Target, the flagellar export chaperone FliS from Bacteria: MKVAPNFSTYRVMDAACSTPQLVLMLCDGAIRYTREAADHMHHNRWTEKGQAIESAIECIGELRKTLNLSESSEIVRQLDNTYSFLSTKLTIGNAKRDISQLHQVADALAQIRTGWAELFERLKAQGALPTAEFAALAR
Starting binder, a nanobody of 116 residues: EVQLVESGGGLVQAGGSLGLSCSASGLTLGGYFVGWYRQAPGKQREFVARINIPDETKYADTVKGRFTISRDNAKNTVYLQMNSLKPEDTAVYYCSSNGYFRPPYWGQGTLVTVSS

The two are predicted to dock like this:
């Protein structure tokens, strides 16, 4: 059964972004919170670090919810695995106070953001909007 | 301009080892999943190993336990360490890099010959 992505959990005010804009906003949030956590860790601001890590993990969790996994291609399943892996690395990097690991996560998220942005631009140029089958272009 | 350059190919005896490298210019490999593929004469190109971002690895069943893929982000290079080589490992080995939702880049390939 094909199911469109359920973006209802991302309720944005009535002047809100389109679904592609919400995905990019979540990527930007995850990247920013991860980099803020690294900065807080460097400056021994432990409470702020923990809050930033929690916010980054929440953004990644919301990104996973934007994926249609019911009939997804291999690349979409790989992306979901990558999101899960990045959340784990944030948890481990936070616990070990490993600034380098936080930067690796942020850089990975930045590359994922670039991929989404380029996909959305191609779909817009083709007169198509993102659907539950985002990964169809990757096959 | 993006370029992937494989190196390290050559002739090796069965049971031996060989290390391949894939270096990139024009992109930062640490942000891409990078794969090794091989093509033996008269056969279709087949998957060998892949390293996903940041460091998850996958291997074809035929090479598990013998081959190891790794990444050195400081050198912008991906490696394929090949141990316990067999004559059926003889092929041209290609490096490929993909970003999510982006078409792959390919290297020119490097020949590996395993003699019995």
């Amino acid at each position: 059964m094909k199911v469109a992505p359920n973006f209802s959990t991302y309720r944005v005010m009535d002047a809100a972004c389109s679904t592609p804009q919400l995905v990019l906003m979540l990527c930007d949030g995850a990247i920013r919170y991860t980099r803020e956590a690294a900065d807080h860790m460097h400056h021994n601001r432990w409470t702020e670090k923990g809050q930033a890590i929690e916010s980054a993990i929440e953004c990644i969790g919301e990104l996973r919810k934007t994926l249609n996994l019911s009939e997804s291609s291999e690349i979409v399943r790989q992306l979901d695995n990558t999101y899960s892996f990045l959340s784990t690395k944030l948890t481990i990097g936070n616990a070990k106070r490993d600034i380098s690991q936080l930067h690796q996560v942020a850089d990975a998220l930045a590359q994922i953001r670039t991929g989404w942005a380029e996909l959305f631009e191609r779909l817009k140029a083709q007169g198509a909007l993102p659907t539950a089958e985002f990964a169809a272009l990757a096959r | 301009e993006v370029q992937l350059v494989e190196s390290g190919g050559g002739l090796v005896q069965a049971g031996g080892s060989l290390g391949l490298s894939c270096s990139a210019s024009g992109l930062t490999l640490g942000g891409y999943f990078v794969g090794w593929y091989r093509q033996a004469p008269g056969k279709q190109r087949e998957f060998v190993a892949r390293i996903n971002i940041p460091d998850e690895t996958k291997y074809a069943d035929t090479v598990k336990g013998r081959f190891t893929i790794s990444r050195d982000n400081a050198k912008n290079t991906v490696y394929l360490q090949m141990n316990s080589l067999k004559p059926e490992d003889t092929a041209v080995y290609y490096c490929s890099s993909n970003g999510y939702f982006r078409p792959p880049y390919w290297g020119q390939g490097t020949l590996v010959t395993v003699s019995s």

FliS is known for holding flagellin in the cell until it is exported. Residues are numbered sequentially along each chain as shown, so the nanobody numbers follow no antibody scheme. Both the structures and the effects described here are computed by a prediction model; no experiment has tested them.

The site lies on helices of the target, and two binder loops do most of the work in the starting model. In CDR3, Tyr100 lies against the target's Ile75, Gln78, Leu79, Thr82 and Ile112, with hydrogen bonds to Thr82 and to the backbone of Gln78. Next to it, Phe101 covers the target's Leu79, Gly115, Trp116 and Leu119, and its backbone hydrogen-bonds to Arg122. Arg102 pairs its positive charge with the target's Glu118. In CDR2, Ile53 touches the target's Ala108, Pro54 meets Phe85, Leu86 and Lys89, and Asp55 contacts Phe85 and forms a salt bridge with Lys89. The surface is thus greasy in the middle, with charged residues around it.

The first round combines Ile53→Trp in CDR2 with Tyr100→Phe in CDR3, and predicted affinity falls. Ile53 starts on the target's Ala108, and Tyr100 on the Ile75 to Thr82 stretch and Ile112. The model cannot settle on a placement for the double mutant, so there are no new contacts to compare. Phenylalanine keeps the ring but has no hydroxyl to hydrogen-bond with, which may contribute; the pair cannot say which mutation matters more. The starting binder remains the working design.

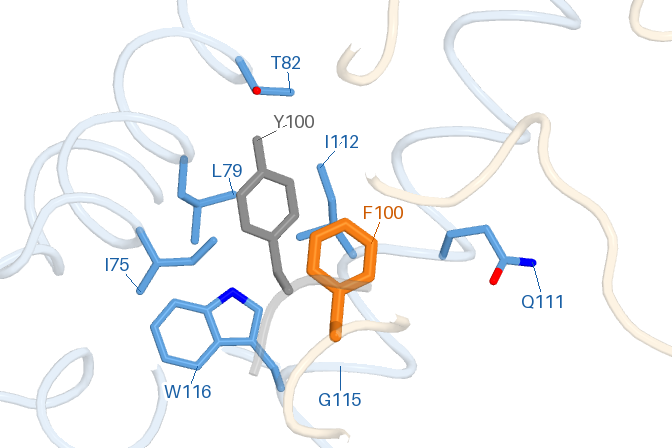
Tyr100→Phe laid onto the earlier design's pose, with the old side chain in gray, the new one in orange and target residues in blue, among them Ile75, Leu79, Thr82 and Ile112. Here and below, any dashes link polar atoms that lie close in one sampled model; some don't hold up in repeat predictions, and the text doesn't count them.

Next come Phe33→Tyr in CDR1 and Tyr100→Arg in CDR3, a pair the calculation strongly disfavors. Phe33 only grazes the target's Gln78, while Tyr100 sits at the greasy center. Again the variant has no reliable modelled position. A likely reason is that arginine brings a positive charge to a spot lined by the target's Ile75, Leu79 and Ile112, where nothing negative is in contact to balance it. The working design is unchanged.

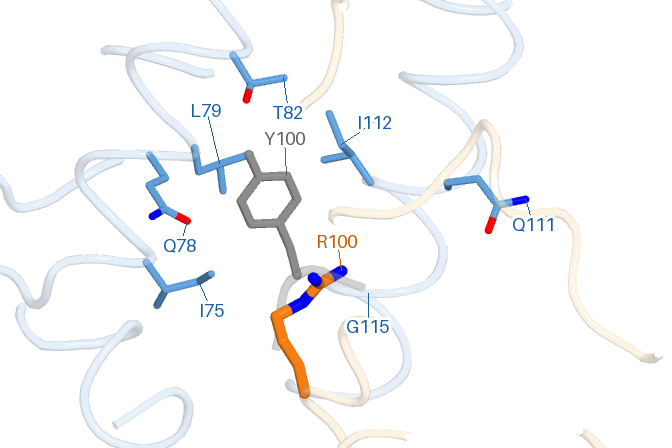
Tyr100→Arg laid onto the earlier design's pose, with the target's Ile75, Gln78, Leu79, Thr82 and Ile112 among the residues drawn.

Ile53→Trp now appears alone, and the modelled interaction gets weaker. The new side chain actually touches more of the target: Thr82, Phe85 and Leu86 as well as Ala108. Arg50 also gains a salt bridge with the target's Glu74. But the pose shifts, Pro54 loses Leu86 and Lys89, and Asp55 loses its contact with Phe85. The bulk of tryptophan probably disturbs its neighbors more than its own contacts repay. The mutation is not kept.

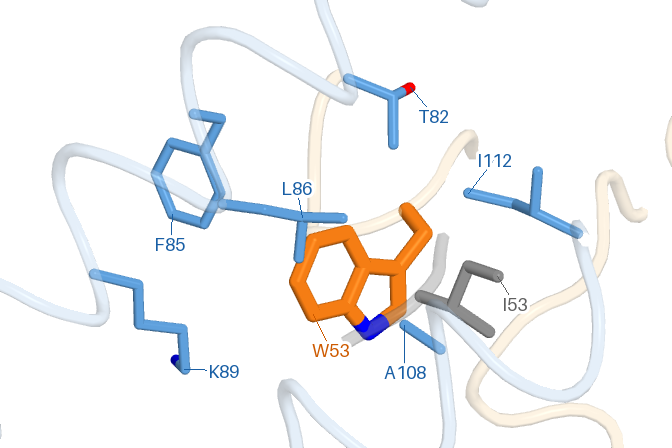
Ile53→Trp, with the target's Thr82, Phe85, Leu86 and Ala108 among the residues drawn.

The following round makes one mutation in CDR1, Gly31→Leu, and predicted binding is greatly reduced. Glycine, with no side chain, makes only a slight contact with the target's Gln111. Leucine adds greasy bulk beside that polar residue, and the model finds no dependable placement for it. Lack of room is a reasonable inference, though not one the contacts can prove. Gly31 stays.

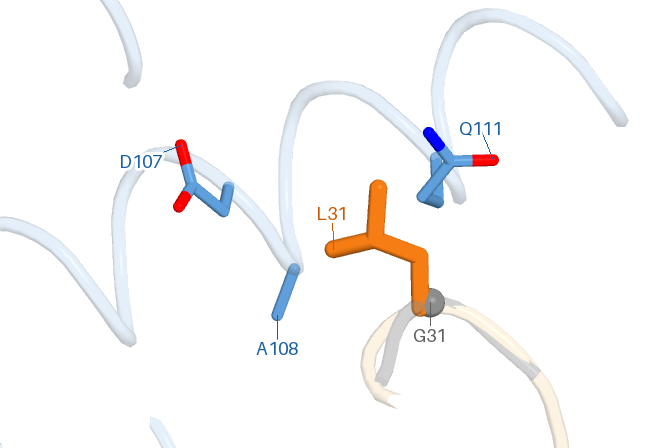
Gly31→Leu laid onto the earlier design's pose, with the target's Asp107, Ala108 and Gln111 drawn.

Gly31→Leu then returns together with Tyr100→Phe, and the pair is expected to reduce affinity, though less severely than Leu31 alone. Neither new side chain is placed with confidence. Since adding Phe100 does not deepen the loss, the bulk at position 31 is the likelier problem. The working design still has Gly31 and Tyr100.

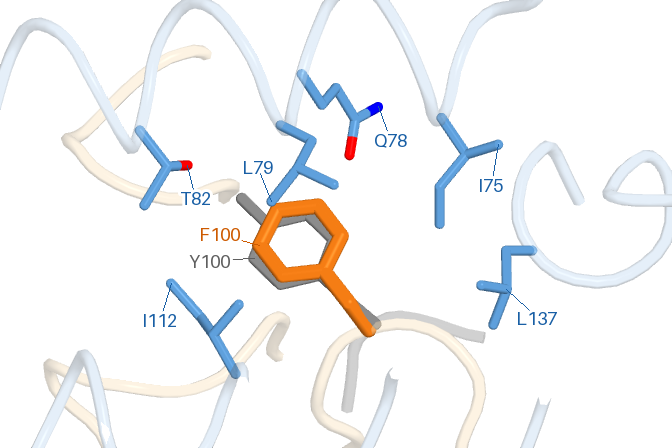
Tyr100→Phe, with the target's Ile75, Gln78, Leu79, Thr82 and Ile112 among the residues drawn.

Asp55→Gly, a single mutation in CDR2, comes next, and it is strongly favored by the calculation. On paper it gives something up: Asp55 has a salt bridge with the target's Lys89 and a contact with Phe85, while Gly55 has no lasting contact at all. Pro54 also leaves Leu86 and Lys89. In return the pose shifts and Ile53 settles against the target's Thr82 and Phe85. Removing a charge from beside the greasy Phe85 may help Ile53 reach it. Gly55 joins the working design.

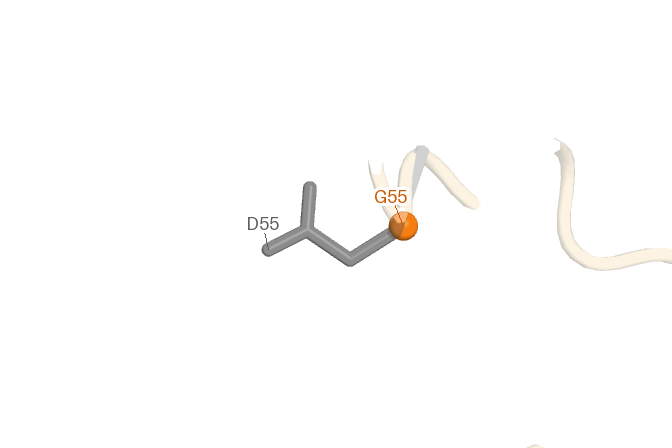
Asp55→Gly, with the old binder laid onto the new pose and no target residue close enough to be drawn.

Two neighbors in CDR3 change together in the next round, Tyr100→Thr and Phe101→Trp, and predicted affinity drops steeply. Before the change, Tyr100 covers the target's Ile75, Gln78, Leu79 and Thr82, and Phe101 covers Ile75, Leu79, Gly115, Trp116 and Leu119. The double mutant has no trustworthy pose. Threonine is small and has no ring, so it probably leaves much of that greasy surface bare; what Trp101 does by itself remains unknown. Neither is carried forward.

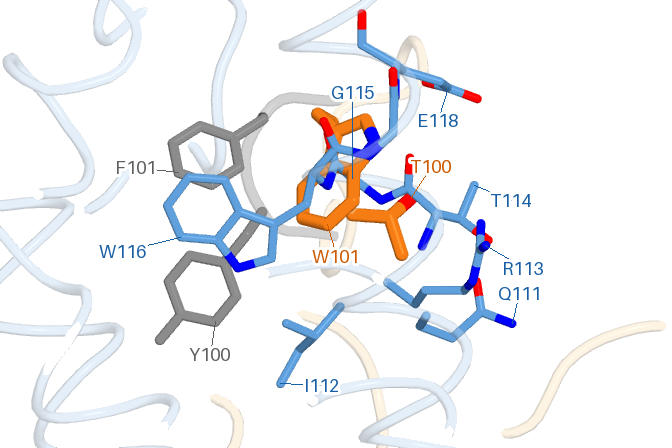
Tyr100→Thr and Phe101→Trp laid onto the earlier design's pose, with the target's Gln111, Ile112, Gly115, Trp116 and Glu118 among the residues drawn.

The next pair is Phe33→Trp in CDR1 with Glu56→Tyr in CDR2, and the modelled interaction becomes much weaker. Trp33 keeps the contact with the target's Gln78 and adds Phe7. Tyr56, however, makes no steady contact, whereas Glu56 hydrogen-bonds to the target's Asn81. Losing that polar partner is a plausible part of the cost, in a pose that also shifts. Both original residues stay.

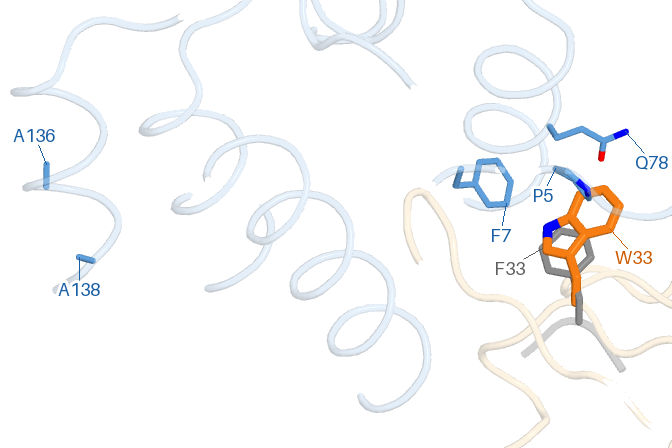
Phe33→Trp, with the target's Pro5, Phe7 and Gln78 among the residues drawn.

Phe33→Tyr is tried again, this time with Phe101→Val, and the combination is heavily disfavored. No confident arrangement emerges. Valine is smaller than phenylalanine and has no ring, so it probably covers less of the target's Leu79, Trp116 and Leu119. The share due to Tyr33 cannot be separated. The working design keeps both phenylalanines.

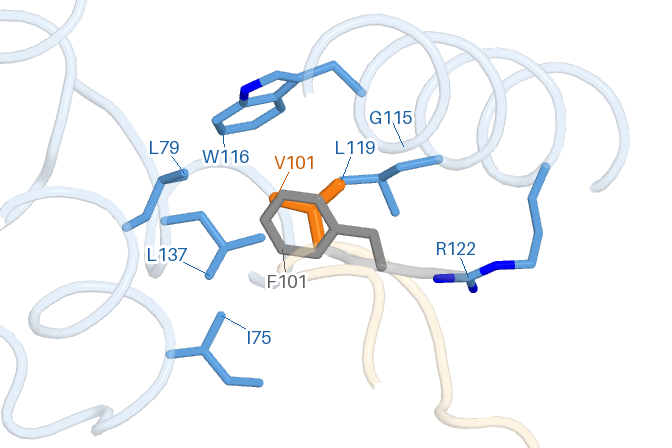
Phe101→Val, with the target's Ile75, Leu79, Gly115, Trp116 and Leu119 among the residues drawn.

Now Tyr100→Phe is joined by Pro103→Glu, also in CDR3, and predicted binding is improved. Phe100 gives up the tyrosine's hydrogen bonds to Thr82 and the backbone of Gln78, but it still covers the target's Ile75, Gln78, Leu79 and Thr82, and it adds Ile112. Glu103 touches the target's Phe7, where Pro103 had no steady contact. As the pose shifts, Phe101 also reaches Phe7, Pro54 meets Asn81, and Asn52 hydrogen-bonds to Gln78. These gains may outweigh the lost hydrogen bonds, though the pair does not show which mutation brings them. Both enter the working design.

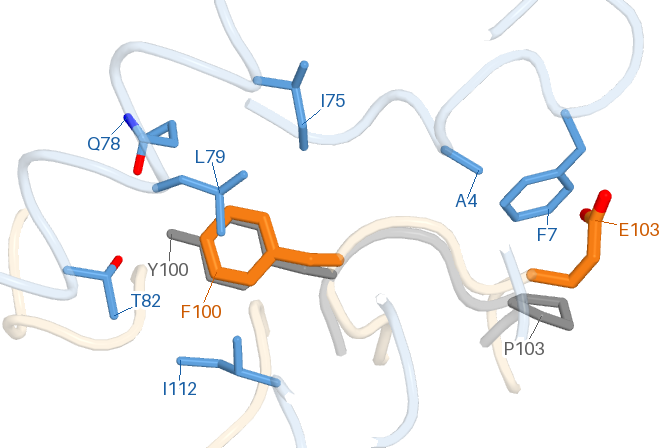
Tyr100→Phe and Pro103→Glu, with the target's Phe7, Ile75, Gln78, Leu79, Thr82 and Ile112 among the residues drawn.

Arg50→Lys in CDR2 and Phe100→Leu in CDR3 follow, and predicted affinity falls sharply. Leu100 holds on to the target's Leu79 and Ile112 and gains Trp116, but loses Ile75, Gln78 and Thr82. Lys50 loses Arg50's contact with Met1. Elsewhere, Phe33 and Asn52 both let go of Gln78, and Phe101 leaves Leu79; new contacts from Pro54 to Thr82 and from Glu56 to Arg77 do not make up for it. Leucine is greasy but lacks the flat ring, which may be why it covers less here. Arg50 and Phe100 remain.

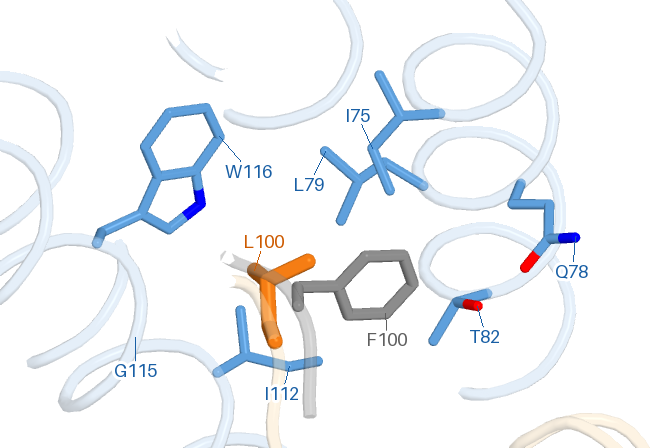
Phe100→Leu, with the target's Ile75, Gln78, Leu79, Thr82, Ile112 and Trp116 among the residues drawn.

The next round tests Pro54→Phe in CDR2 alongside Glu103→Pro, which restores the starting residue in CDR3. Predicted binding is much reduced. Pro54 rests on the target's Asn81 and Phe85, and Glu103 on Phe7; the variant's own contacts cannot be read with any confidence. Phenylalanine is larger than proline and may not fit the same space, but the two effects are not separated. Pro54 and Glu103 stay.

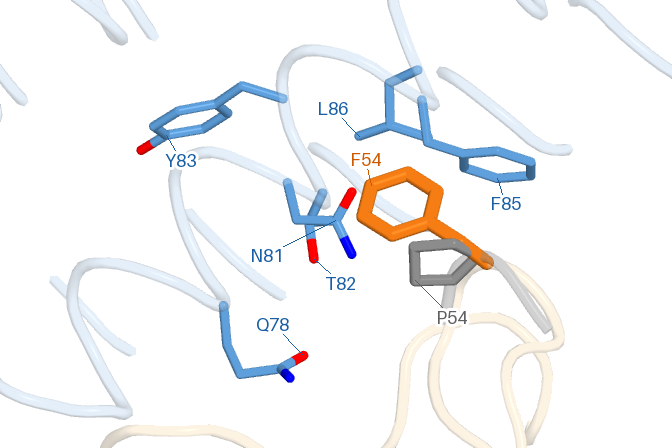
Pro54→Phe laid onto the earlier design's pose, with the target's Gln78, Asn81, Thr82 and Phe85 among the residues drawn.

Arg50→Ser and Arg102→Met come together, and the calculation disfavors them by a wide margin. Met102 still touches the target's Thr114 and Gly115, but the salt bridge with Glu118 and the hydrogen bond to Gln111 are gone. Ser50 no longer reaches Met1, and Pro54 loses Asn81. A neutral methionine cannot answer the charge of Glu118, which probably accounts for part of the fall. Both arginines are retained.

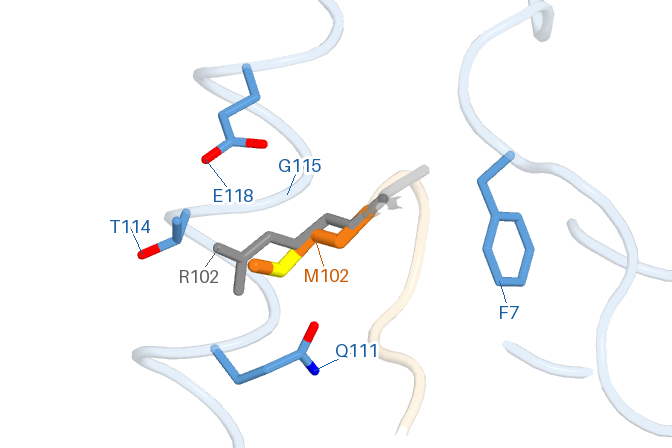
Arg102→Met, with the target's Phe7, Gln111, Thr114, Gly115 and Glu118 drawn.

In CDR1, Gly31→Pro is paired with Tyr32→Lys, and the change is expected to reduce affinity. The local contacts look respectable: Pro31 rests on the target's Ala108 and Gln111, and Lys32 hydrogen-bonds to Gln111, which Tyr32 had simply lain against. But the pose shifts, Arg102 loses its own hydrogen bond to Gln111, and Phe101 loses Phe7. One polar contact seems to have been swapped for another, with aromatic contact lost besides. The working design does not change.

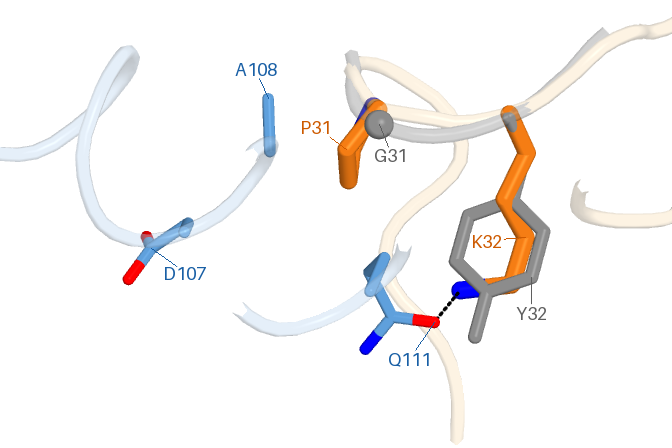
Gly31→Pro and Tyr32→Lys, with the target's Asp107, Ala108 and Gln111 drawn.

Gly30→Ser in CDR1 and Asn98→Gln in CDR3 are next, and this pair is favored by the calculation. The contacts offer little explanation. Ser30 comes just within reach of the target's Gln104, where Gly30 had no steady contact, and Gln98 gives up a faint touch on Val3 and Ala4. The pose shifts a little of everything, so the source of the gain stays open. Both mutations are carried forward.

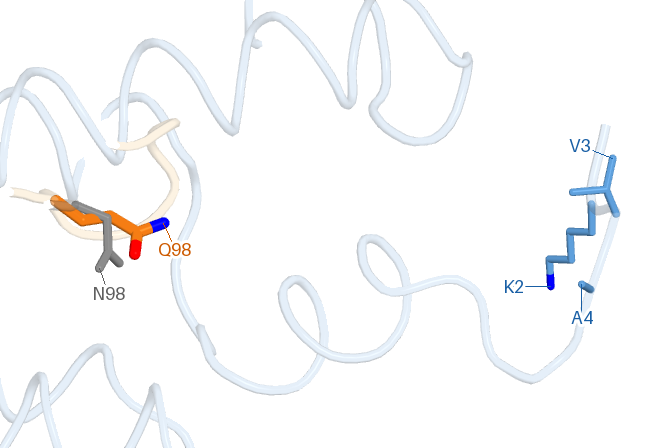
Asn98→Gln, with the target's Lys2, Val3 and Ala4 drawn.

Ile53→Arg stands alone in the next round, and the modelled interaction is severely weakened. Ile53 has been lying on the target's Thr82 and Phe85, and the arginine finds no confident position there. Putting a charge where a greasy side chain meets Phe85 is the probable fault. Ile53 stays.

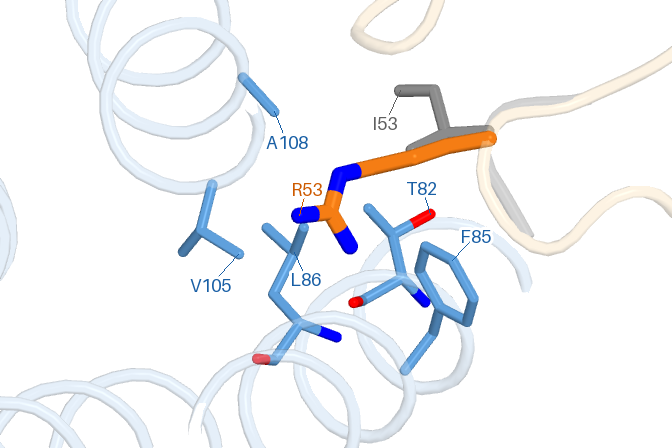
Ile53→Arg laid onto the earlier design's pose, with the target's Thr82, Phe85, Leu86 and Ala108 among the residues drawn.

That was the last round, so the best design overall is the one carrying Gly30→Ser, Asp55→Gly, Asn98→Gln, Tyr100→Phe and Pro103→Glu. Its predicted binding is far better than the starting binder's, and its interface is modelled with confidence.

Final design: EVQLVESGGGLVQAGGSLGLSCSASGLTLSGYFVGWYRQAPGKQREFVARINIPGETKYADTVKGRFTISRDNAKNTVYLQMNSLKPEDTAVYYCSSQGFFREPYWGQGTLVTVSS

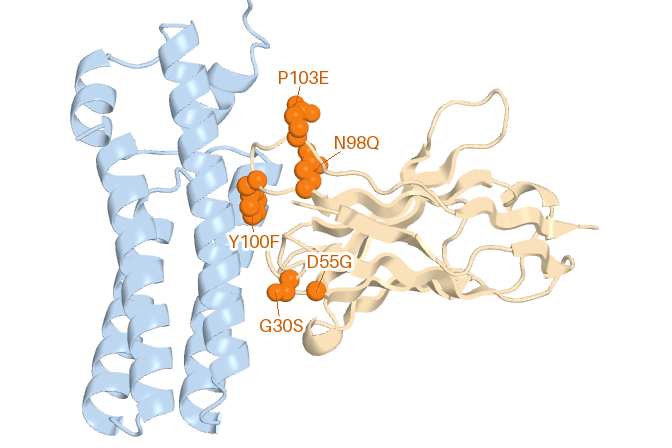
The whole final complex, with the target in pale blue, the binder in pale orange, and the side chains that differ from the start as orange spheres.

What does this target want from a binder? The predictions favor an aromatic side chain at position 100, over the target's Ile75, Leu79, Thr82 and Ile112. Phenylalanine appears in the best design, although it also appeared in pairs that lost, while arginine, threonine and leucine all came in losing pairs. Phe101 belongs on the target's Leu79, Trp116 and Leu119; neither tryptophan nor valine did well there, though each had a partner mutation. At position 102, a positive charge facing Glu118 looks worth keeping.

In CDR2, the clearest lessons come from single mutations. Position 53 favors a mid-sized greasy residue against Thr82 and Phe85, since tryptophan weakens the prediction and arginine does so badly. Position 55 favors glycine over aspartate, a reminder that a visible salt bridge is not always worth its place. Asn52 and Glu56 add polar contacts to Gln78 and Asn81.

In CDR1, position 31 is best left as glycine: leucine alone is costly, and proline lost alongside Lys32. Thr28 hydrogen-bonds to Asp107 in the final model, and Phe33 rests on Gln78, with every replacement of Phe33 falling in a losing pair. The things to avoid, then, are charge in the greasy center, bulk at position 31, and the loss of aromatic cover in CDR3.